Computed binder design against a bacterial class I SAM-dependent methyltransferase

The target was a class I SAM-dependent methyltransferase from Bacteria, an enzyme family that transfers methyl groups from S-adenosylmethionine; the sequence may be one domain of the protein. All structures and binding outcomes reported here were computed by models, and none was measured.

Target sequence: MFDVCLKEIFLPPAAKILDIGCGQGVALEIFKKHGFSPTGITLNSEDVAICQQKGYQVYEMDQSFLEFEDNYFDFVWCRHCLEHSIFPYFTLQEIYRVIKPEGYLYLEVPAPDTSCQHQTNKNHYSVLGKTMWLDLIRRTGFEILQVLDIKFNVPVGPDMYWAMIQRKNSSTMTS

Starting binder, a 65-residue minibinder: RRRFSADDPDFFFILLIPPGDVDDPDEDYVVEVDEFIDDDGNTTLVLYITNVDTGEEQVFTITVN

Predicted starting complex, target first:
Amino acid sequence: MFDVCLKEIFLPPAAKILDIGCGQGVALEIFKKHGFSPTGITLNSEDVAICQQKGYQVYEMDQSFLEFEDNYFDFVWCRHCLEHSIFPYFTLQEIYRVIKPEGYLYLEVPAPDTSCQHQTNKNHYSVLGKTMWLDLIRRTGFEILQVLDIKFNVPVGPDMYWAMIQRKNSSTMTS
Amino acid sequence: RRRFSADDPDFFFILLIPPGDVDDPDEDYVVEVDEFIDDDGNTTLVLYITNVDTGEEQVFTITVN
């Protein structure tokens, strides 16, 4: 069934991918090895320099104020980043804007009240419950394709993240 | 169990899904995956991720809803 989640995403050759919170470029490298065209963003200027030295296209940019055209990316990868947004519904609307019709979004966020107490981290402005995340994603206009519960142990005890995979459908014009 | 290496095209989401310890691009990992259906009828994957250089193992349980 792991392959089922991968099979629900169809990406063209050289698909344009945005990596939100790209760090030092681990995901950028993997996307490039698979023949895609990744772009990274982060607020860490040192990570921008590291990624650029590796030859990747990376910008210092806030996930809530994306400096890209509407309908630009085939796929957006947002792992361990959306919880840092003060207003995740606004951030999701910006992400939705830059995704092409029939494009995809991957989100991965920590669950509240695990042994890691993610809701107490001062940089985690948004540690929502699962159904709250799903409601915001749907209200933004995405169709949810898959929800994954990711459980693991760290020294302080059990921890959990959720991954959500969704599609921006070609919408009916309202105007 | 199925085994995957870093060069396997199915390895793509395995490396990117688990938080933390598998994000070093210079380290080699072996991933073994068990698959079963849980009591609620959901597909469950158990990922055993071993760092080849250190022998350290991390285990992730992924439930597909």
């Amino acid at each position: 069934m792991f392959d089922v989640c991968l099979k629900e995403i169809f990406l063209p050759p050289a698909a344009k991918i945005l990596d939100i919170g790209c760090g030092q470029g681990v995901a950028l490298e993997i996307f490039k090895k698979h023949g895609f065209s990744p772009t990274g963003i982060t607020l860490n200027s040192e990570d921008v320099a590291i990624c650029q030295q590796k030859g990747y296209q990376v910008y210092e940019m806030d996930q809530s104020f994306l400096e890209f055209e509407d309908n630009y990316f085939d796929f957006v990868w947002c792992r361990h980043c959306l919880e840092h947004s003060i207003f995740p519904y606004f951030t999701l609307q910006e992400i939705y804007r830059v995704i092409k019709p029939e494009g995809y979004l991957y989100l991965e966020v920590p669950a509240p009240d695990t042994s890691c107490q993610h809701q107490t981290n001062k940089n985690h402005y948004s540690v929502l419950g699962k159904t709250m995340w799903l409601d915001l994603i749907r209200r933004t206009g995405f169709e949810i394709l898959q929800v994954l519960d990711i459980k693991f142990n760290v020294p302080v005890g059990p921890d959990m993240y959720w991954a959500m995979i969704q599609r921006k459908n070609s919408s009916t014009m309202t105007s | 169990r199925r085994r995957f290496s870093a060069d396997d095209p199915d390895f793509f989401f395995i490396l990117l899904i688990p938080p933390g310890d598998v994000d070093d691009p210079d380290e080699d990992y072996v991933v073994e995956v068990d698959e079963f259906i849980d009591d609620d009828g959901n597909t469950t994957l158990v990922l055993y991720i071993t760092n080849v250089d250190t022998g350290e193992e991390q285990v992730f349980t992924i439930t597909v809803n």

The starting design was modelled with two main contact surfaces. Its first helix placed Phe12, Phe13, Leu15 and Leu16 against a largely greasy target surface that included Phe2, Leu6, Ala27, Ile30, Phe31 and Trp77. Its fourth strand, residues 60 to 65, paired with the target strand running from Val147 to Lys151, while Phe60, Ile62 and Val64 packed on target side chains there. Between them, a loop placed Pro19 against the target's His80, Phe152 and Tyr161. Binder Asp10 sat near target Asp3, a pairing of like charges.

1. Trial 1 combined p.Gly20Gln + p.Pro25Thr + p.Leu45Phe. Gly20 and Pro25 lay in loops, the first grazing target Arg79 and the second packing on target Val26; Leu45, in strand 3, made slight contact with target Met1. The variant ranked about level with the starting design, which remained the running best. None of the three new side chains held a steady target contact, and binder Phe13 lost its packing on target Phe2. The contacts do not explain why these losses cost so little.

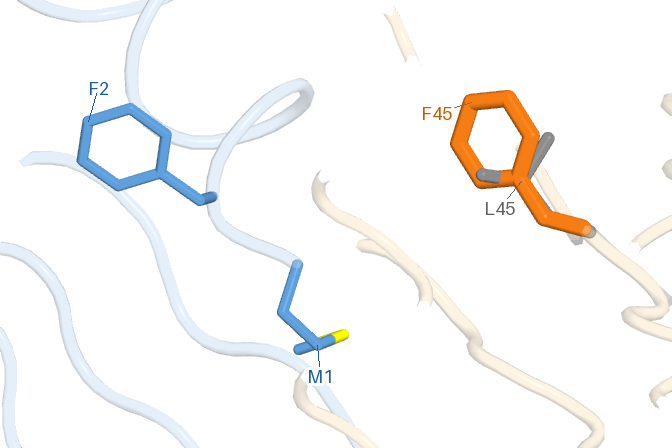
Close-up of p.Leu45Phe from trial 1, with the old side chain in gray, the new one in orange, and target residues Met1 and Phe2 in blue. Each close-up shows one of several predicted models, with close polar atoms joined by dashes; the description keeps to bonds found in a majority of the models.

2. Trial 2 combined p.Ile17Lys + p.Pro25Val + p.Thr43Phe. Ile17, in helix 1, lightly touched target Arg79, Tyr106, Glu108, Leu148 and Ile150. Pro25 packed on target Val26, and Thr43, in strand 3, had no steady contact. In silico, the variant underperformed the running best by a wide margin, and the starting design was kept. The model did not settle on a reliable placement, so no new contacts could be read. A charged lysine in a partly greasy setting may have contributed, but the trial did not separate the three replacements.

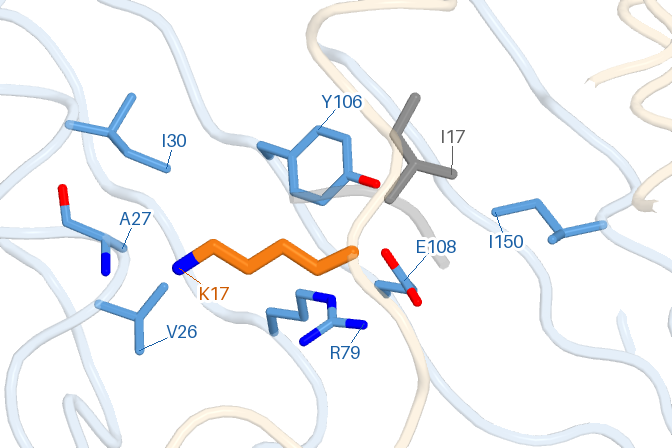
Close-up of p.Ile17Lys from trial 2, laid onto the earlier design's pose, with target residues Val26, Ala27, Ile30, Arg79, Tyr106, Glu108 and Ile150.

3. Trial 3 combined p.Phe13Tyr + p.Ile14Pro + p.Pro19Thr. In helix 1, Phe13 packed on target Phe2 and Leu6, and Ile14 brushed Phe2. Pro19, in the following loop, packed on target His80, Phe152 and Tyr161. This variant ranked far worse, leaving the starting design as the running best. Its binding pose was not predicted with confidence. Proline commonly disrupts helices, so p.Ile14Pro was a plausible contributor, though not an isolated cause.

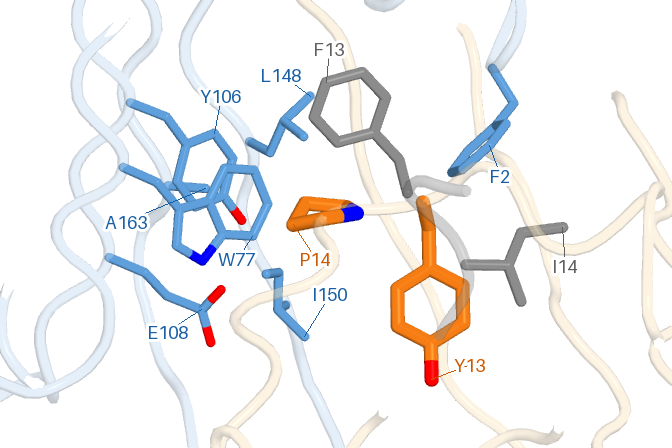
Close-up of p.Phe13Tyr and p.Ile14Pro from trial 3, laid onto the earlier design's pose, with target residues Phe2, Trp77, Tyr106, Glu108, Leu148, Ile150 and Ala163.

4. Trial 4 combined p.Ile14Val + p.Leu15Ala, both in helix 1. Ile14 lightly touched target Phe2, while Leu15 packed on target Ile30. The pair ranked worse than the running best, which stayed unchanged. Val14 kept the light touch on Phe2, but Ala15 made no steady contact. The pose also shifted, and packing by binder Phe13 on Phe2 and by binder Pro19 on Phe152 and Tyr161 disappeared. Alanine's smaller side chain probably left less greasy surface to cover Ile30.

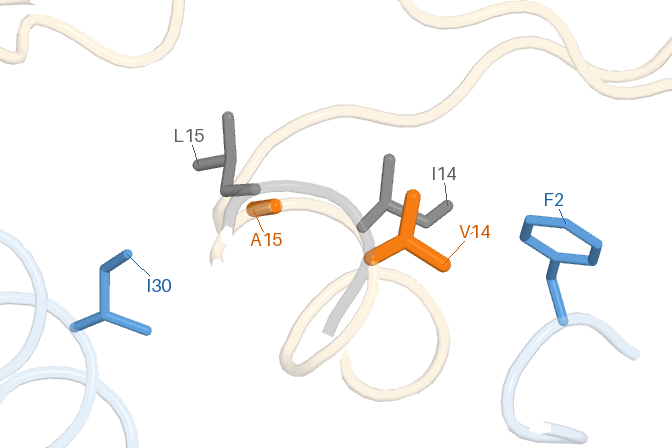
Close-up of p.Leu15Ala and p.Ile14Val from trial 4, with target residues Phe2 and Ile30.

5. Trial 5 combined p.Gly20Gln + p.Asp24Ser + p.Asn65Tyr. Loop residue Gly20 grazed target Arg79, and Asp24 had no steady contact. Asn65, at the end of strand 4, paired with target Val147 through backbone hydrogen bonding, packed on that residue, and used its side chain to hydrogen-bond to Val147's backbone and to target Asp149. The variant outperformed the starting design in silico and became the running best, with all three replacements carried forward. Tyr65 kept the backbone pairing and the hydrogen bond to Asp149, and packed on both Val147 and Asp149. Its larger aromatic surface may have helped; Gln20 and Ser24 added only light touches, on Arg79 and Glu29.

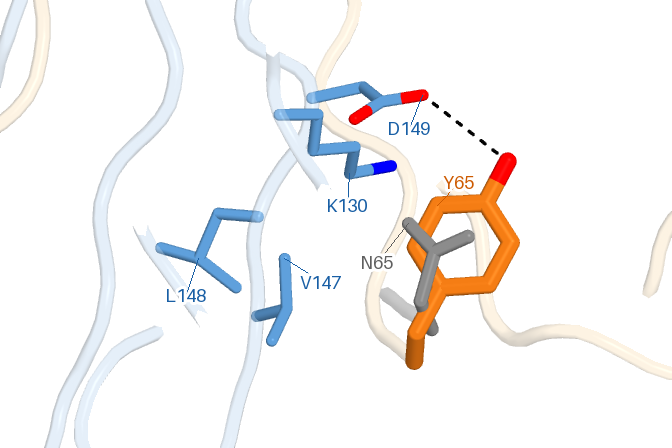
Close-up of p.Asn65Tyr from trial 5, with target residues Lys130, Val147, Leu148 and Asp149.

6. Trial 6 combined p.Phe13Leu + p.Ile17Lys + p.Ile62Thr. In the running best, Phe13 packed on target Leu6, Phe31 and Trp77; Ile17 still lightly touched Arg79, Tyr106, Glu108, Leu148 and Ile150; and Ile62, in strand 4, packed on Leu148 and Ile150. The outcome was a large drop in rank, so the trial 5 design stayed in place. No dependable pose emerged. All three replacements reduced or interrupted greasy surface, a likely shared weakness, but their separate effects remained unknown.

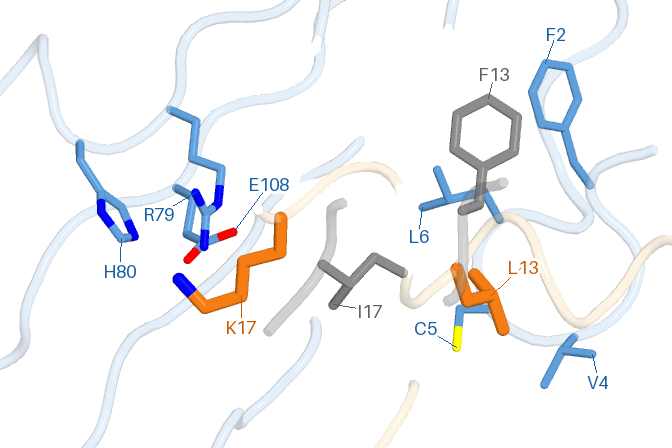
Close-up of p.Ile17Lys and p.Phe13Leu from trial 6, laid onto the earlier design's pose, with target residues Phe2, Val4, Cys5, Leu6, Arg79, His80 and Glu108.

7. Trial 7 combined p.Asp10Asn + p.Ile17Val in helix 1. Asp10 sat near the like-charged target Asp3, and Ile17 made its light contacts around Arg79 and Tyr106. The variant underperformed the running best in silico and was not carried forward. Asn10 removed the like charge and lightly touched Phe2, Asp3 and Leu6, while Val17 gained a backbone hydrogen bond to Arg79. These apparent gains do not explain the poorer rank; valine's smaller side chain may have filled the site less well.

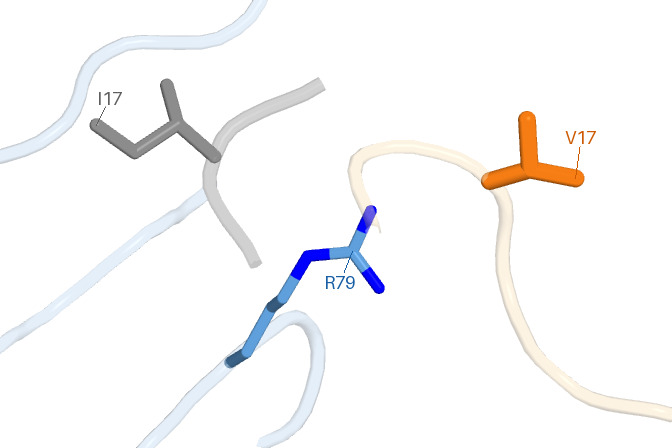
Close-up of p.Ile17Val from trial 7, with the old binder laid onto the new pose and target residue Arg79 drawn.

8. Trial 8 combined p.Pro9Asp + p.Thr61Ile. Pro9, in helix 1, brushed target His34; Thr61, in strand 4, paired with target Lys151 backbone to backbone. The variant ranked worse, and the trial 5 design remained the running best. Asp9 lost steady contact, whereas Ile61 preserved the strand pairing. The pose shifted: binder Ile62 gained packing on Met1, but Phe12 lost Ile30 and Phe13 lost Leu6. The loss of greasy helix contacts offers a possible reason, without assigning it to either replacement.

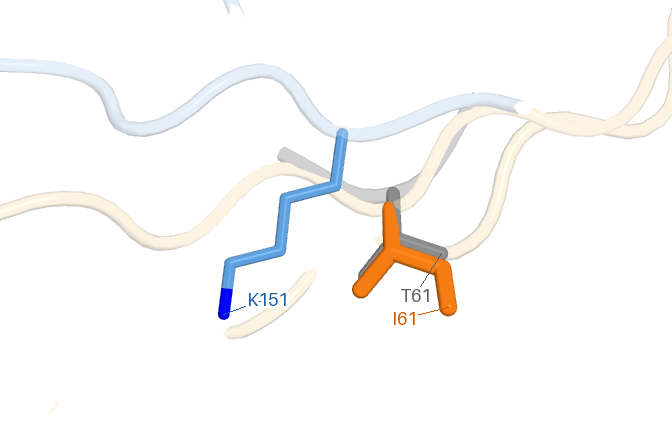
Close-up of p.Thr61Ile from trial 8, with target residue Lys151.

9. Trial 9 combined p.Phe13Lys + p.Phe60Gln + p.Val64Ile. Phe13 packed on target Leu6, Phe31 and Trp77. In strand 4, Phe60 packed on Phe152, and Val64 on Gln146 and Leu148. The combination fell far behind the running best, which was retained. The model again gave no trustworthy placement. Replacing two greasy aromatics with a charged and a polar side chain probably weakened the modelled fit; the effect of Ile64 could not be judged.

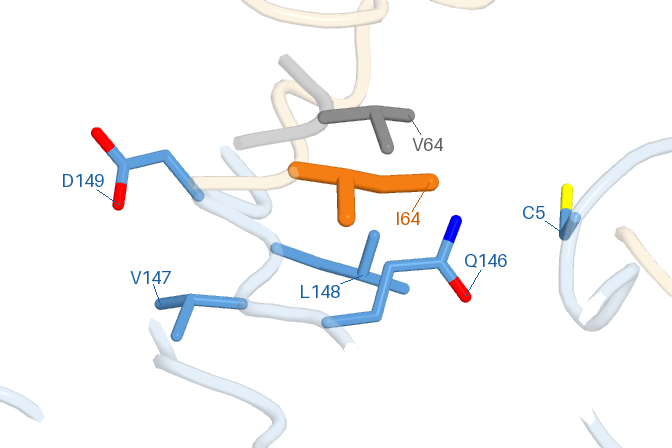
Close-up of p.Val64Ile from trial 9, laid onto the earlier design's pose, with target residues Cys5, Gln146, Val147, Leu148 and Asp149.

10. Trial 10 combined p.Pro9Ala + p.Asp10Ala + p.Phe12Tyr in helix 1. Pro9 brushed target His34, Asp10 lay close to Asp3, and Phe12 packed on Ile30, Phe31, His34 and Phe36. Here too the variant ranked far worse, and the running best did not change. Its interface could not be placed reliably. Tyrosine's added polarity may have suited Phe12's greasy surroundings poorly, but the other two replacements could also have mattered.

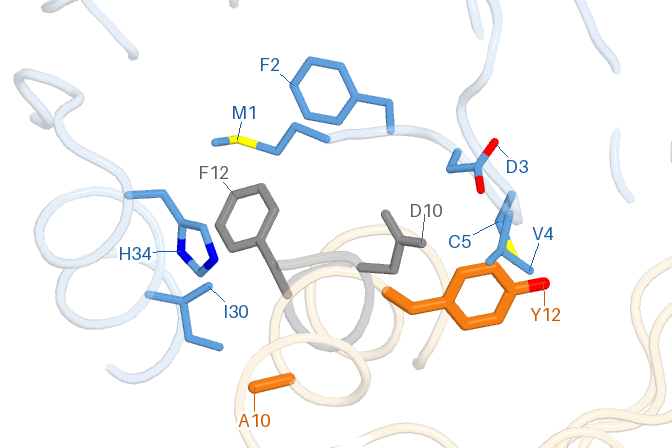
Close-up of p.Phe12Tyr and p.Asp10Ala from trial 10, laid onto the earlier design's pose, with target residues Met1, Phe2, Asp3, Val4, Cys5, Ile30 and His34.

11. Trial 11 combined p.Arg2Tyr + p.Ile17Ala. Arg2, in strand 1, had no steady target contact; Ile17 lightly touched Arg79, Tyr106, Glu108, Leu148 and Ile150. Performance in silico was far below that of the running best, so neither replacement was kept. With no confident placement, the new contacts were unknown. Alanine's small size probably left Ile17's site underfilled, although Tyr2 was not tested separately.

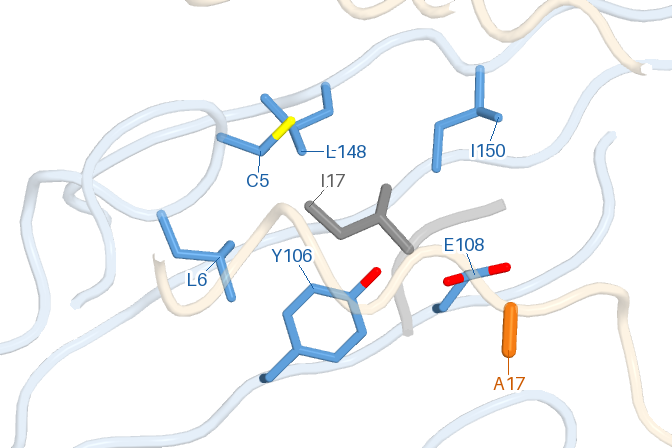
Close-up of p.Ile17Ala from trial 11, laid onto the earlier design's pose, with target residues Cys5, Leu6, Tyr106, Glu108, Leu148 and Ile150.

12. Trial 12 combined p.Ala6Glu + p.Pro19Leu + p.Asp21Tyr, all in loops. Ala6 and Asp21 had no steady contact, while Pro19 packed on target Ile150, Phe152 and Tyr161. The variant ranked about the same as the running best, which was kept. Glu6 formed a salt bridge with Lys33, and Leu19 moved to Ile30. Tyr21 packed on Arg79, His80, Glu108, Ile150, Phe152 and Tyr161, with hydrogen bonds to His80 and Glu108. Gln20 also gained contacts with Trp77 and Arg79. The pose shifted, and the contacts do not show why so many additions brought no clear gain.

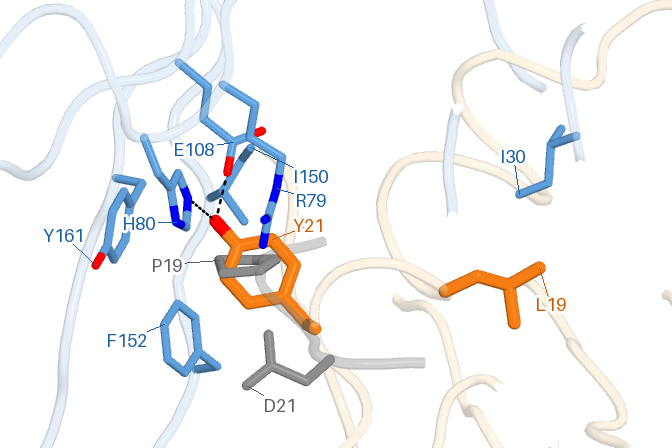
Close-up of p.Asp21Tyr and p.Pro19Leu from trial 12, with the old binder laid onto the new pose and target residues Ile30, Arg79, His80, Glu108, Ile150, Phe152 and Tyr161.

13. Trial 13 combined p.Phe12Met + p.Leu16Val in helix 1. Phe12 packed on target Ile30, Phe31, His34 and Phe36. Leu16 packed on Ala27, Ile30, Phe31 and Trp77, and its backbone hydrogen-bonded to Arg79. The pair ranked far worse, leaving the trial 5 design as the running best. Met12 had no steady contact, and Val16 only lightly touched Arg79 and Ile150 in a shifted pose. Loss of aromatic surface at 12 and of side-chain size at 16 likely weakened the greasy contact.

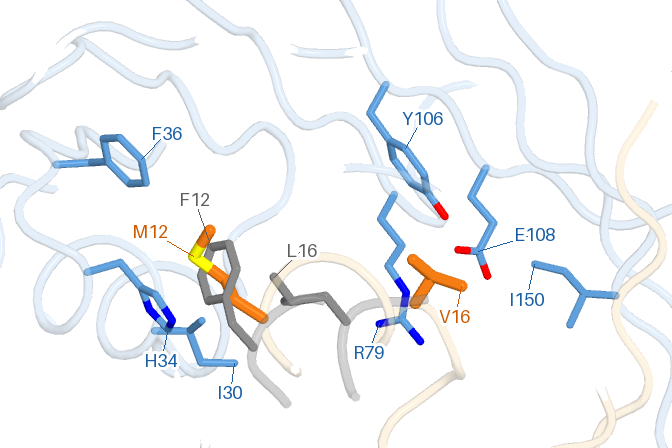
Close-up of p.Leu16Val and p.Phe12Met from trial 13, with target residues Ile30, His34, Phe36, Arg79, Tyr106, Glu108 and Ile150.

14. Trial 14 combined p.Pro18Val + p.Thr61Glu. Pro18, in the loop after helix 1, made a backbone hydrogen bond to target Arg79; Thr61, in strand 4, paired backbone to backbone with Lys151. The variant ranked far better and became the running best, carrying both replacements forward. Both backbone interactions survived. Elsewhere, Pro9 packed on His34, Asp10 hydrogen-bonded to Asp3's backbone, and Phe12 packed on Lys33, while Leu16 lost Phe31. Glu61's negative charge may have suited nearby Lys151, but no salt bridge was seen, and Val18's share was not isolated.

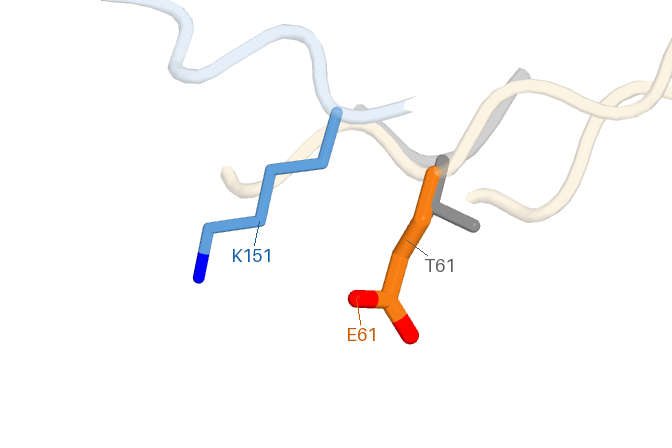
Close-up of p.Thr61Glu from trial 14, with target residue Lys151.

15. Trial 15 combined p.Asp21Tyr + p.Thr44Val. Neither loop residue Asp21 nor strand 3 residue Thr44 had a steady target contact. The variant underperformed the running best in silico, and the trial 14 design was retained. Tyr21 packed on Arg79, His80 and Phe152 and hydrogen-bonded to Glu108; Val44 remained without contact. In the shifted pose, Phe13 gained Cys5, Tyr106 and Leu148, but Phe4 lost Val4, Pro9 lost His34, and Asp10 lost its hydrogen bond to Asp3's backbone. These losses may have outweighed the new aromatic contacts.

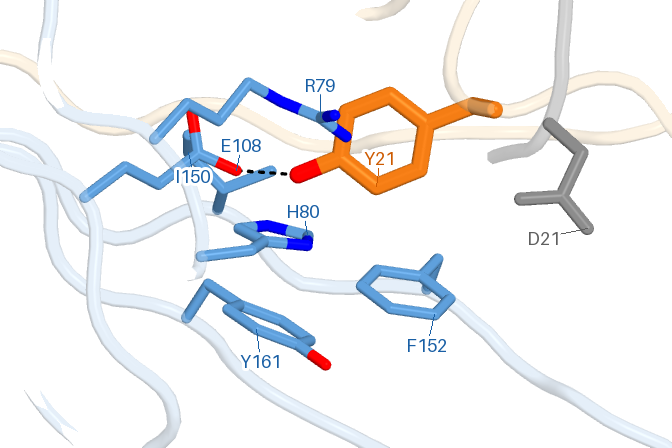
Close-up of p.Asp21Tyr from trial 15, with target residues Arg79, His80, Glu108, Ile150, Phe152 and Tyr161.

16. Trial 16 combined p.Ser5Asp + p.Asp21Tyr + p.Ile49Val. Ser5 and Asp21, in loops, and Ile49, in strand 3, all lacked steady target contacts. This version ranked worse, so the trial 14 design again stayed in place. Tyr21 packed on Arg79, His80, Glu108, Ile150 and Phe152 and hydrogen-bonded to Glu108; Asp5 and Val49 gained nothing steady. The pose shifted, with Phe12 gaining Phe31 and Phe13 gaining Cys5 and Tyr106. The same contacts by Phe4, Pro9 and Asp10 were lost as in trial 15, a possible reason for the lower rank.

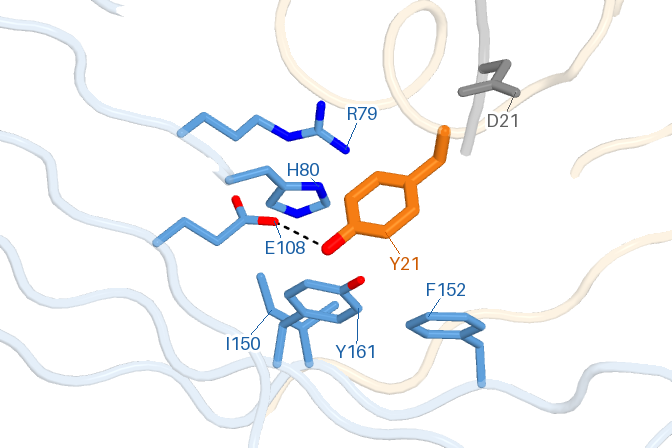
Close-up of p.Asp21Tyr from trial 16, with target residues Arg79, His80, Glu108, Ile150, Phe152 and Tyr161.

The overall best was the trial 14 design, which ranked far better than the starting binder and had a confidently predicted interface. It carried p.Pro18Val + p.Gly20Gln + p.Asp24Ser + p.Thr61Glu + p.Asn65Tyr.

Final binder: RRRFSADDPDFFFILLIVPQDVDSPDEDYVVEVDEFIDDDGNTTLVLYITNVDTGEEQVFEITVY

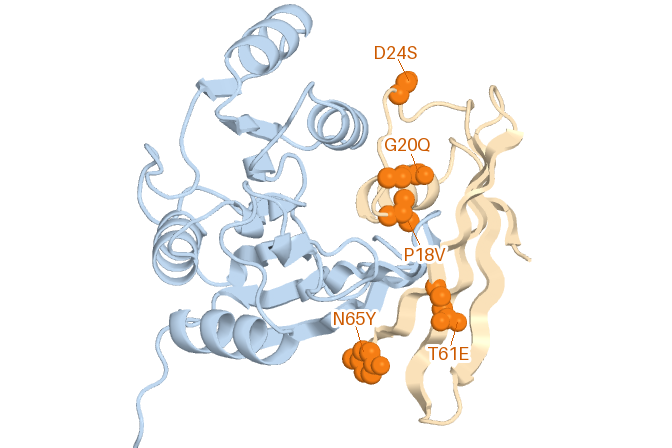
The whole final complex, with the target in pale blue, the binder in pale orange, and side chains that differ from the start shown as orange spheres.

For this target, the predictions favor a greasy first helix. Phe12 and Phe13 cover a surface that includes target Ile30, Phe31 and His34, and Leu16 reaches Ala27, Ile30 and Trp77. Every tested replacement at these three positions belonged to a variant that ranked far worse, though always in combination. Ile17 also appears best kept: lysine, alanine and valine all came with poorer ranks, again beside other changes. Asp10 is worth retaining despite its closeness to target Asp3, since its side chain can hydrogen-bond to that residue's backbone.

On strand 4, the predictions favor preserving the backbone pairing with Val147, Asp149 and Lys151. Greasy side chains at 60, 62 and 64 suit the adjoining surface, tyrosine at 65 fits Val147 and Asp149, and glutamate at 61 is a reasonable choice beside Lys151. The benefits at 61 and 65 remain tied to their accompanying replacements.

In the connecting loop, Val18 can keep the backbone hydrogen bond to Arg79, and Pro19 can pack against Ile150, Phe152 and Tyr161. Tyrosine at 21 calls for caution: it gained many contacts in three combinations, yet none ranked better. The predictions therefore favor adding contacts only where the helix and strand can keep their places, and avoiding charge, lost bulk or a helix-breaking proline in the greasy helix face.